Target, a DUF1508 domain-containing protein from an Oscillospiraceae bacterium: MGQFIITRTEKGTQFTLRSDKAQKIAVSKSYAHLDACKKSICSLVYYAPIVPVVDATAGQRGANPKLEIWGGKDGYCYTMKAPNGKGVIEGGPFDSKKACLRAIAMLRTAVRGATVVMAQPGQVKPLRLGKLVQDQSGPPA

Starting design, a 114-residue nanobody: QVQLVESGGGLVQAGGSLRLSCAASGSDVGDYSMGWYRQAPGKQRELVAAIFLSGRTIYADSVKGRFTLSRDNAKNTVYLQMNSLKPEDTAVYYCNVGFRGDYWGQGTQVTVSS

Computed backbone of the complex, before any changes:
Amino acid sequence: MGQFIITRTEKGTQFTLRSDKAQKIAVSKSYAHLDACKKSICSLVYYAPIVPVVDATAGQRGANPKLEIWGGKDGYCYTMKAPNGKGVIEGGPFDSKKACLRAIAMLRTAVRGATVVMAQPGQVKPLRLGKLVQDQSGPPA
Amino acid sequence: QVQLVESGGGLVQAGGSLRLSCAASGSDVGDYSMGWYRQAPGKQRELVAAIFLSGRTIYADSVKGRFTLSRDNAKNTVYLQMNSLKPEDTAVYYCNVGFRGDYWGQGTQVTVSS
């Protein structure tokens, strides 16, 4: 079980996902609005545990949504892609494909039951985004 | 659907510079990870540089310090600035959005003479 930390900055809003041991797993892009950031977290929580791993470095292909491995000998990376093909989160570079696959497994584990907190200068407030995902009957858009 | 146009290749003497462009339409470049690959004759296609959704960049060891990847959201274009070119940089260079394994355009030829 991991934790999403939402940070508001002058450049926008972003989230960081941490493991249950506070290890940083991933950092998002900057979003113009908090609502877009929250939607991205919901998408990640819903899809990351269930989508197939597609190894593009081995020539594999697959439909979105997916966890796609890319890069090569200088570093392996992954991207989780939404149904529309846009990237939601990325990890890497890793020194080996095995390390990349391990990071994907950590991602899938960390999002399950993850809490969401709002970080501000000197403050951290809980945000119960995981409850929103658990109440949904179908995939997010 | 994202459409890409690659340009900027050519013939250049060793030590020279080129700037490759990858212009996108149909979506914002900021919504995708993007990168440049290259393939020299008789070799496998290799990653040269990539820009992540977060804005972080990575480079192959062989090009670090010589190549710079940048993104211009206003022009919806990703650039690869190649300085201090060497003959071993000779290859066809391919831009890739979202690192799709099933889509490779014609690429742009870069030839570095000694």
């Amino acid at each position: 079980m991991g934790q999403f930390i939402i940070t508001r900055t002058e450049k926008g809003t972003q989230f960081t996902l941490r493991s249950d041991k506070a290890q940083k797993i991933a950092v998002s892009k900057s979003y113009a609005h908090l609502d877009a950031c929250k939607k991205s977290i919901c998408s990640l929580v819903y899809y990351a545990p269930i989508v197939p791993v597609v190894d593009a470095t081995a020539g594999q292909r697959g439909a979105n949504p997916k966890l796609e491995i890319w890069g090569g000998k200088d570093g392996y990376c992954y991207t989780m892609k939404a149904p529309n093909g846009k990237g939601v989160i990325e990890g890497g570079p890793f020194d080996s494909k095995k390390a990349c696959l391990r990071a994907i497994a950590m991602l899938r584990t960390a999002v399950r039951g993850a809490t969401v907190v709002m970080a501000q200068p000197g403050q951290v407030k809980p945000l119960r985004l995981g409850k929103l995902v658990q109440d949904q009957s179908g995939p997010p858009a | 659907q994202v459409q890409l146009v690659e340009s900027g290749g050519g013939l250049v003497q060793a030590g020279g510079s080129l700037r490759l462009s990858c212009a996108a339409s149909g979506s914002d470049v900021g919504d995708y990870s993007m990168g440049w690959y290259r393939q020299a004759p008789g070799k496998q296609r290799e990653l040269v540089a990539a820009i992540f959704l977060s804005g972080r960049t990575i480079y192959a060891d062989s090009v670090k310090g010589r190549f710079t990847l940048s993104r211009d959201n206003a022009k919806n274009t990703v650039y690869l600035q190649m300085n201090s070119l060497k003959p071993e940089d000779t290859a066809v260079y391919y831009c890739n959005v979202g690192f799709r394994g099933d889509y490779w355009g014609q690429g742009t030829q870069v030839t570095v003479s000694s």

The site lay on target strands bearing Trp70, Cys77 and Glu90 and on neighboring loops. Binder Ala50, Phe52 and Phe99 rested against target Trp70, while binder Ser33 and the Leu53 backbone hydrogen-bonded to target Glu90. Numbering is sequential along each chain rather than by an antibody scheme. All structures and outcomes here are unverified computational predictions, not measurements.

In round 1, F52W+F99L was predicted to bind worse than the starting design, the initial baseline. The binder's Phe52 (CDR2) had covered target Trp70, Cys77, Glu90 and Gly92, and its Phe99 (CDR3) had met Trp70. Tryptophan may have crowded that surface, but the variant could not be placed reliably.

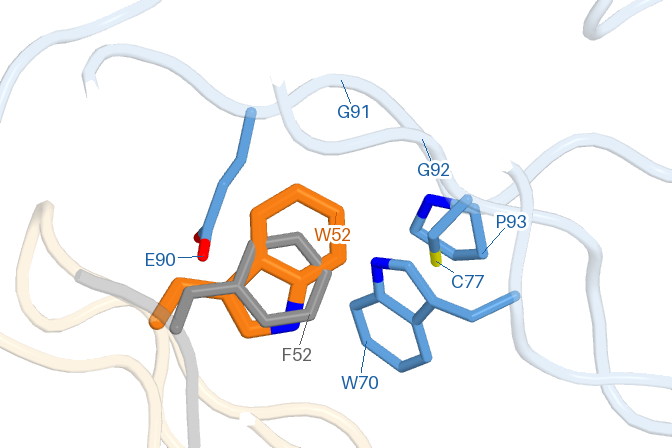
F52W beside target Trp70, Cys77 and Glu90, with the old side chain gray, the new one orange and target residues blue. Each close-up shows one of several predicted models, with close polar atoms joined by dashes; a bond that most other predictions lack is treated as absent in the text.

Round 2's Y32I+I58V+F99V was expected to bind less tightly than the baseline. The mutations shrank side chains in CDR1, CDR2 and CDR3 that had touched target Lys86, Pro93 and Trp70, respectively. Reduced packing was a plausible cause, although the new pose was uncertain.

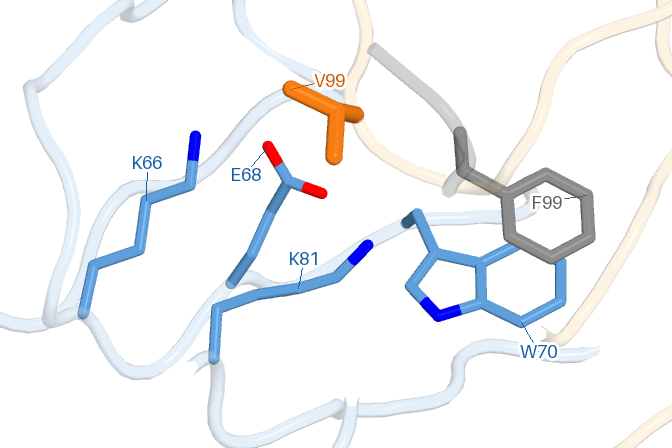
F99V near target Glu68, Trp70 and Lys81.

In round 3, the predicted effect of D31E+L53M+I58N+G101M was detrimental. Binder Asp31 (CDR1) had formed salt bridges with target Lys29 and Lys86, and binder Leu53 (CDR2) had lain against target Gly87 and Glu90. Both were lengthened, and a polar side chain replaced the isoleucine facing target Pro93. No dependable pose emerged to separate these effects.

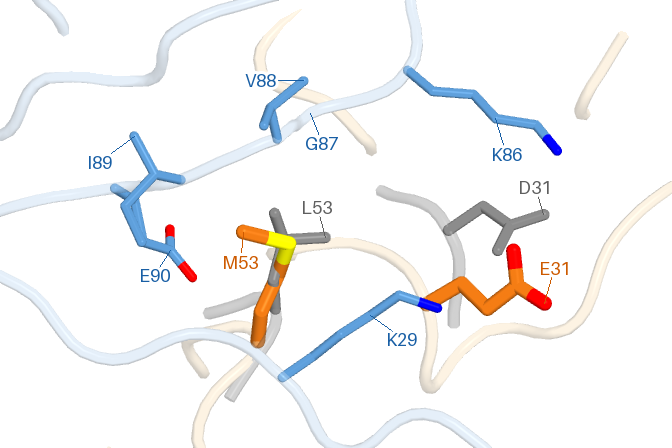
L53M and D31E near target Lys29, Lys86 and Glu90.

According to the model, round 4's A50T+L53K decreased binding. It put a polar group at the CDR2 position facing target Trp70 and a positive charge near target Glu90. Nearby target Lys29 might have opposed that charge, but the binding mode was unresolved.

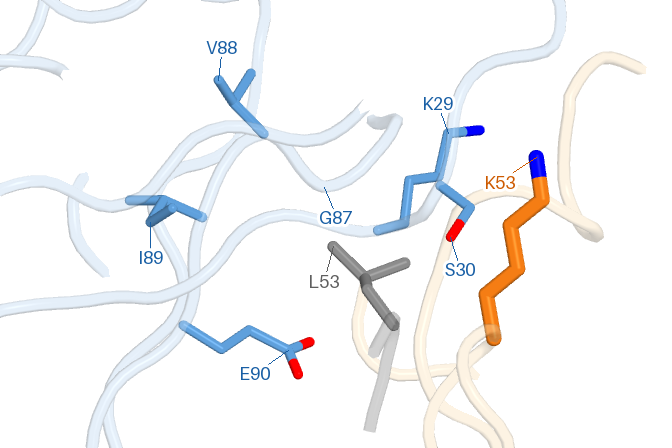
L53K, overlaid on the baseline pose, near target Lys29 and Glu90.

In round 5, S33G+F52W+L53G was predicted to bind far worse. The glycines removed a hydroxyl and a hydrophobic side chain that had both engaged target Glu90. Those losses probably mattered, though no trustworthy pose was obtained and F52W may have contributed.

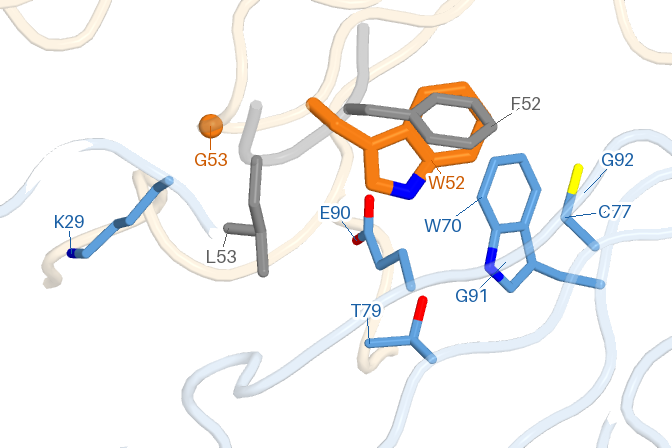
F52W and L53G, overlaid on the baseline pose, near target Trp70, Cys77 and Glu90.

Round 6's I58L+F99W was expected to bind more tightly and became the baseline. Binder Leu58 kept the contact with target Pro93, and binder Trp99 offered target Trp70 a broader ring. Binder Leu53 also reached target Ile89, while binder Glu46 no longer sat near the like-charged target Asp74. Better packing and less repulsion may have outweighed a lost contact with target Arg61.

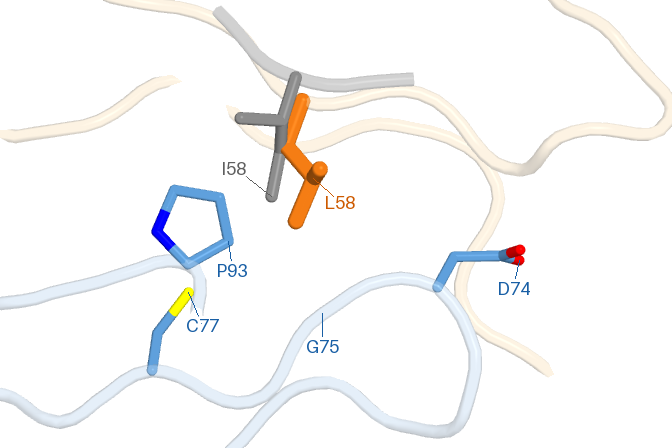
I58L near target Asp74, Gly75 and Pro93.

In round 7, the computed effect of A50I+F52A+Y59W+G98H was favorable, and all four mutations were kept. The pose shifted. Binder Ala52 gave up most of the phenylalanine's contacts, but Ile50 now spanned target Trp70 and Cys77. Binder His98 (CDR3) and Ser33 also settled against that tryptophan, while binder Trp59 only grazed target Asp74. Redistributing bulk apparently improved the fit, despite the loss of binder Asp31's salt bridges.

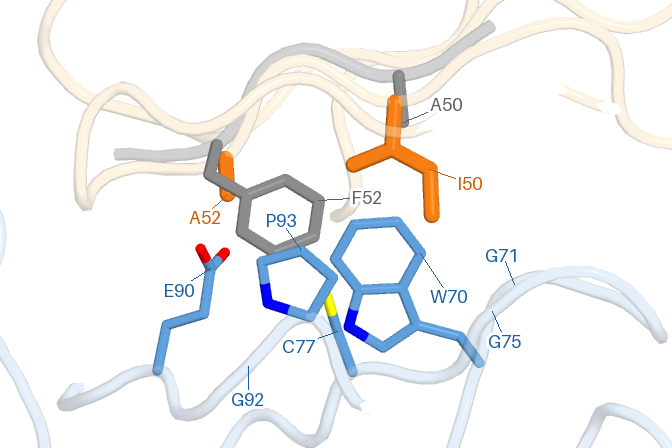
F52A and A50I near target Trp70 and Cys77, with the old binder overlaid on the new pose.

The model indicated that round 8's D28Q+L53F+R100Q sharply decreased binding. Binder Asp28 (CDR1) lost the charge that had paired with target Lys11, and a ring replaced the leucine against target Lys29 and Glu90. Binder Arg100 (CDR3) had made little contact. Without a reliable pose, the cause remained open.

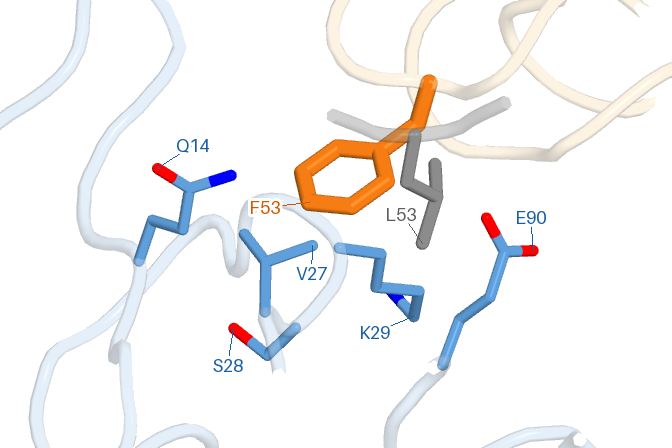
L53F, overlaid on the baseline pose, near target Val27, Lys29 and Glu90.

In round 9, D28A+H98R was predicted to bind better and was carried forward. Binder Arg98 retained the packing on target Trp70 and added a salt bridge to target Glu68, as suits a long side chain with a charged tip. Binder Ala28 made no steady contact, so the aspartate's salt bridge appeared dispensable. In this design, binder Asp31 paired with target Lys11.

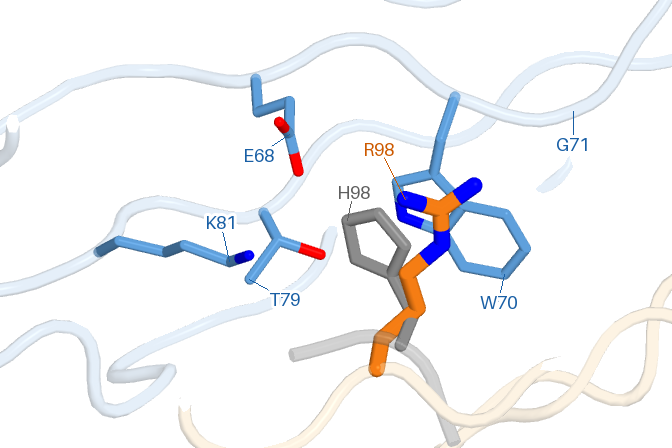
H98R near target Glu68, Trp70 and Lys81.

Round 10's A52G+R56Y+G101Y was expected to bind far less tightly. Binder Gly52 lost the alanine's contact with target Pro93. Binder Tyr56 (CDR2) still touched that proline but lacked the arginine's hydrogen bond, and Tyr101 (CDR3) found no steady partner. The pose shifted, restoring binder Asp31's original salt bridges but pulling Ser33 from target Trp70 and Glu90 and breaking framework Tyr37's hydrogen bond to target Gly71. This suggested that the central contacts mattered more than those salt bridges.

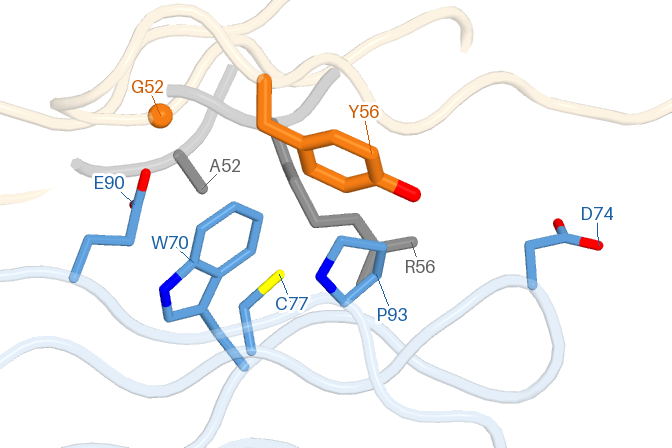
R56Y and A52G near target Glu90 and Pro93, with the old binder overlaid on the new pose.

In round 11, the predicted effect of A52N+R98G+R100F was strongly detrimental. Binder position 52 became larger and polar, and the arginine near target Lys86 became neutral. R98G removed the side chain engaging target Glu68 and Trp70, a likely cause, although the complex could not be modelled with confidence.

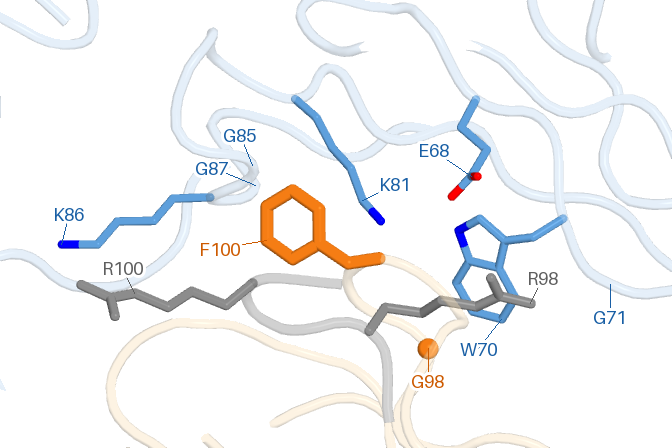
R100F and R98G, overlaid on the baseline pose, near target Glu68, Trp70 and Lys86.

According to the model, round 12's G30T+M34R+L58Y greatly decreased binding. Binder Leu58 had rested on target Gly75 and Pro93, whereas Gly30 and Met34 (CDR1) had scarcely reached the target. Position 34 usually points into a nanobody's core, where arginine could be disruptive, but no reliable pose supported this inference.

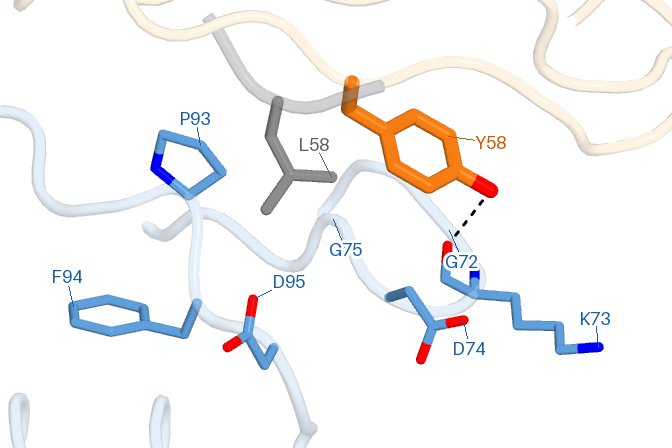
L58Y near target Lys73, Asp74, Gly75 and Pro93.

In round 13, D31G+L53I+L58F was predicted to bind far worse. It removed the charge facing target Lys11, reshaped the side chain against target Val27 and Glu90, and put a ring beside target Pro93. The pose was too uncertain to single out a mutation.

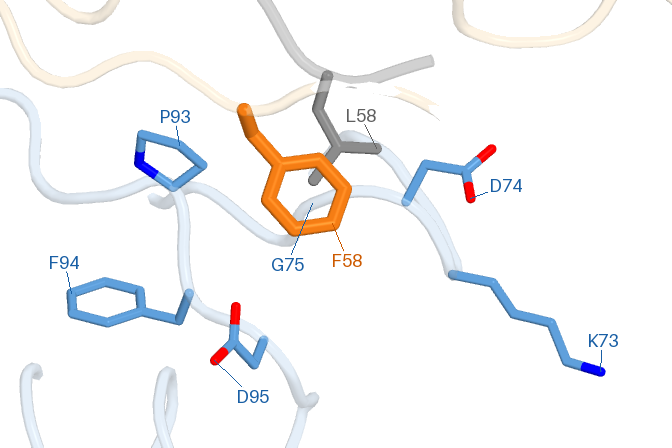
L58F near target Asp74, Gly75 and Pro93.

Round 14's G30N+D31M+S33T was expected to bind much less tightly. The charge paired with target Lys11 was again removed. Threonine kept a hydroxyl at binder position 33, but its extra methyl may have fitted poorly against target Trp70 and Glu90. This variant also lacked a dependable pose.

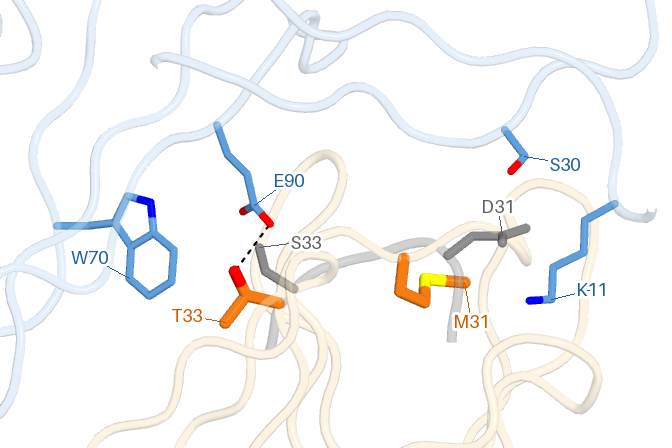
S33T and D31M near target Lys11, Trp70 and Glu90.

In round 15, the computed effect of R56N+L58Y+R100F was favorable, and the mutations were kept. Binder Tyr58 lay along target Asp74, Gly75 and Pro93 and hydrogen-bonded to the target Lys73 backbone. Binder Phe100 made little contact but removed a positive charge beside target Lys86, and Asn56 gave up the arginine's hold on target Pro93. Both L58Y and R100F had appeared in weaker variants, suggesting that the accompanying mutations drove those losses.

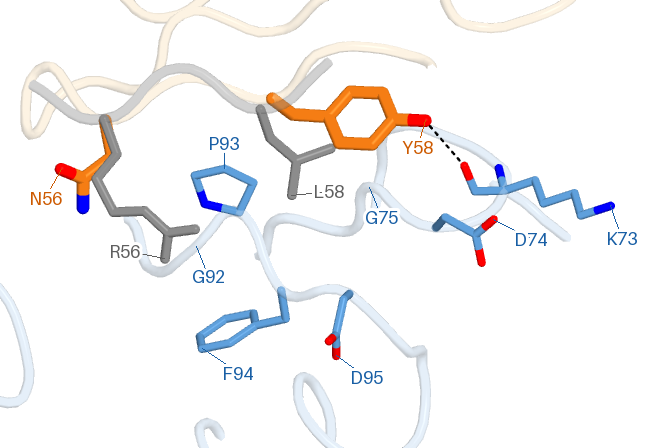
L58Y and R56N near target Lys73, Asp74 and Pro93.

This variant was the best overall, with a confidently modelled interface and far better predicted binding than the start. It carried D28A+A50I+F52A+R56N+I58Y+Y59W+H98R's position-98 arginine (G98R relative to the start), together with F99W+R100F.

Final design: QVQLVESGGGLVQAGGSLRLSCAASGSAVGDYSMGWYRQAPGKQRELVAIIALSGNTYWADSVKGRFTLSRDNAKNTVYLQMNSLKPEDTAVYYCNVRWFGDYWGQGTQVTVSS

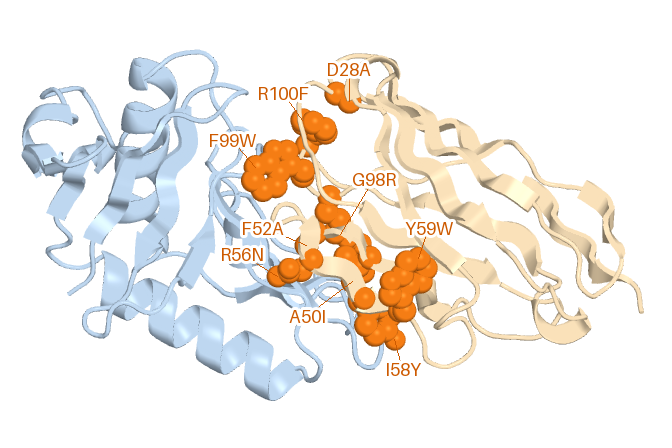
The final complex, with the target pale blue, the binder pale orange and side chains that differ from the start as orange spheres.

The predictions favored a binder that surrounded target Trp70 with a small hydroxyl at position 33, a branched hydrophobic residue at 50 and an arginine at 98 that also reached target Glu68. Target Glu90 took hydrogen bonds from binder Ser33 and the Leu53 backbone. Around this center, the preferred side chains were tyrosine at 58 for the target's Lys73–Gly75 loop, aspartate at 31 for target Lys11, and tryptophan at 99, which ended up against target Lys29, Thr79 and Gly87–Ile89. Framework Tyr37 and Leu47 supported the target loop at Gly71.

The predictions disfavored replacing binder Leu53, Ser33 or Asp31, stripping the side chain from position 98, or putting tryptophan, glycine or asparagine at 52, where alanine served well. Avoiding like charges near target Asp74 and Lys86 also appeared helpful. Because every round combined mutations, these preferences remained inferences about individual positions.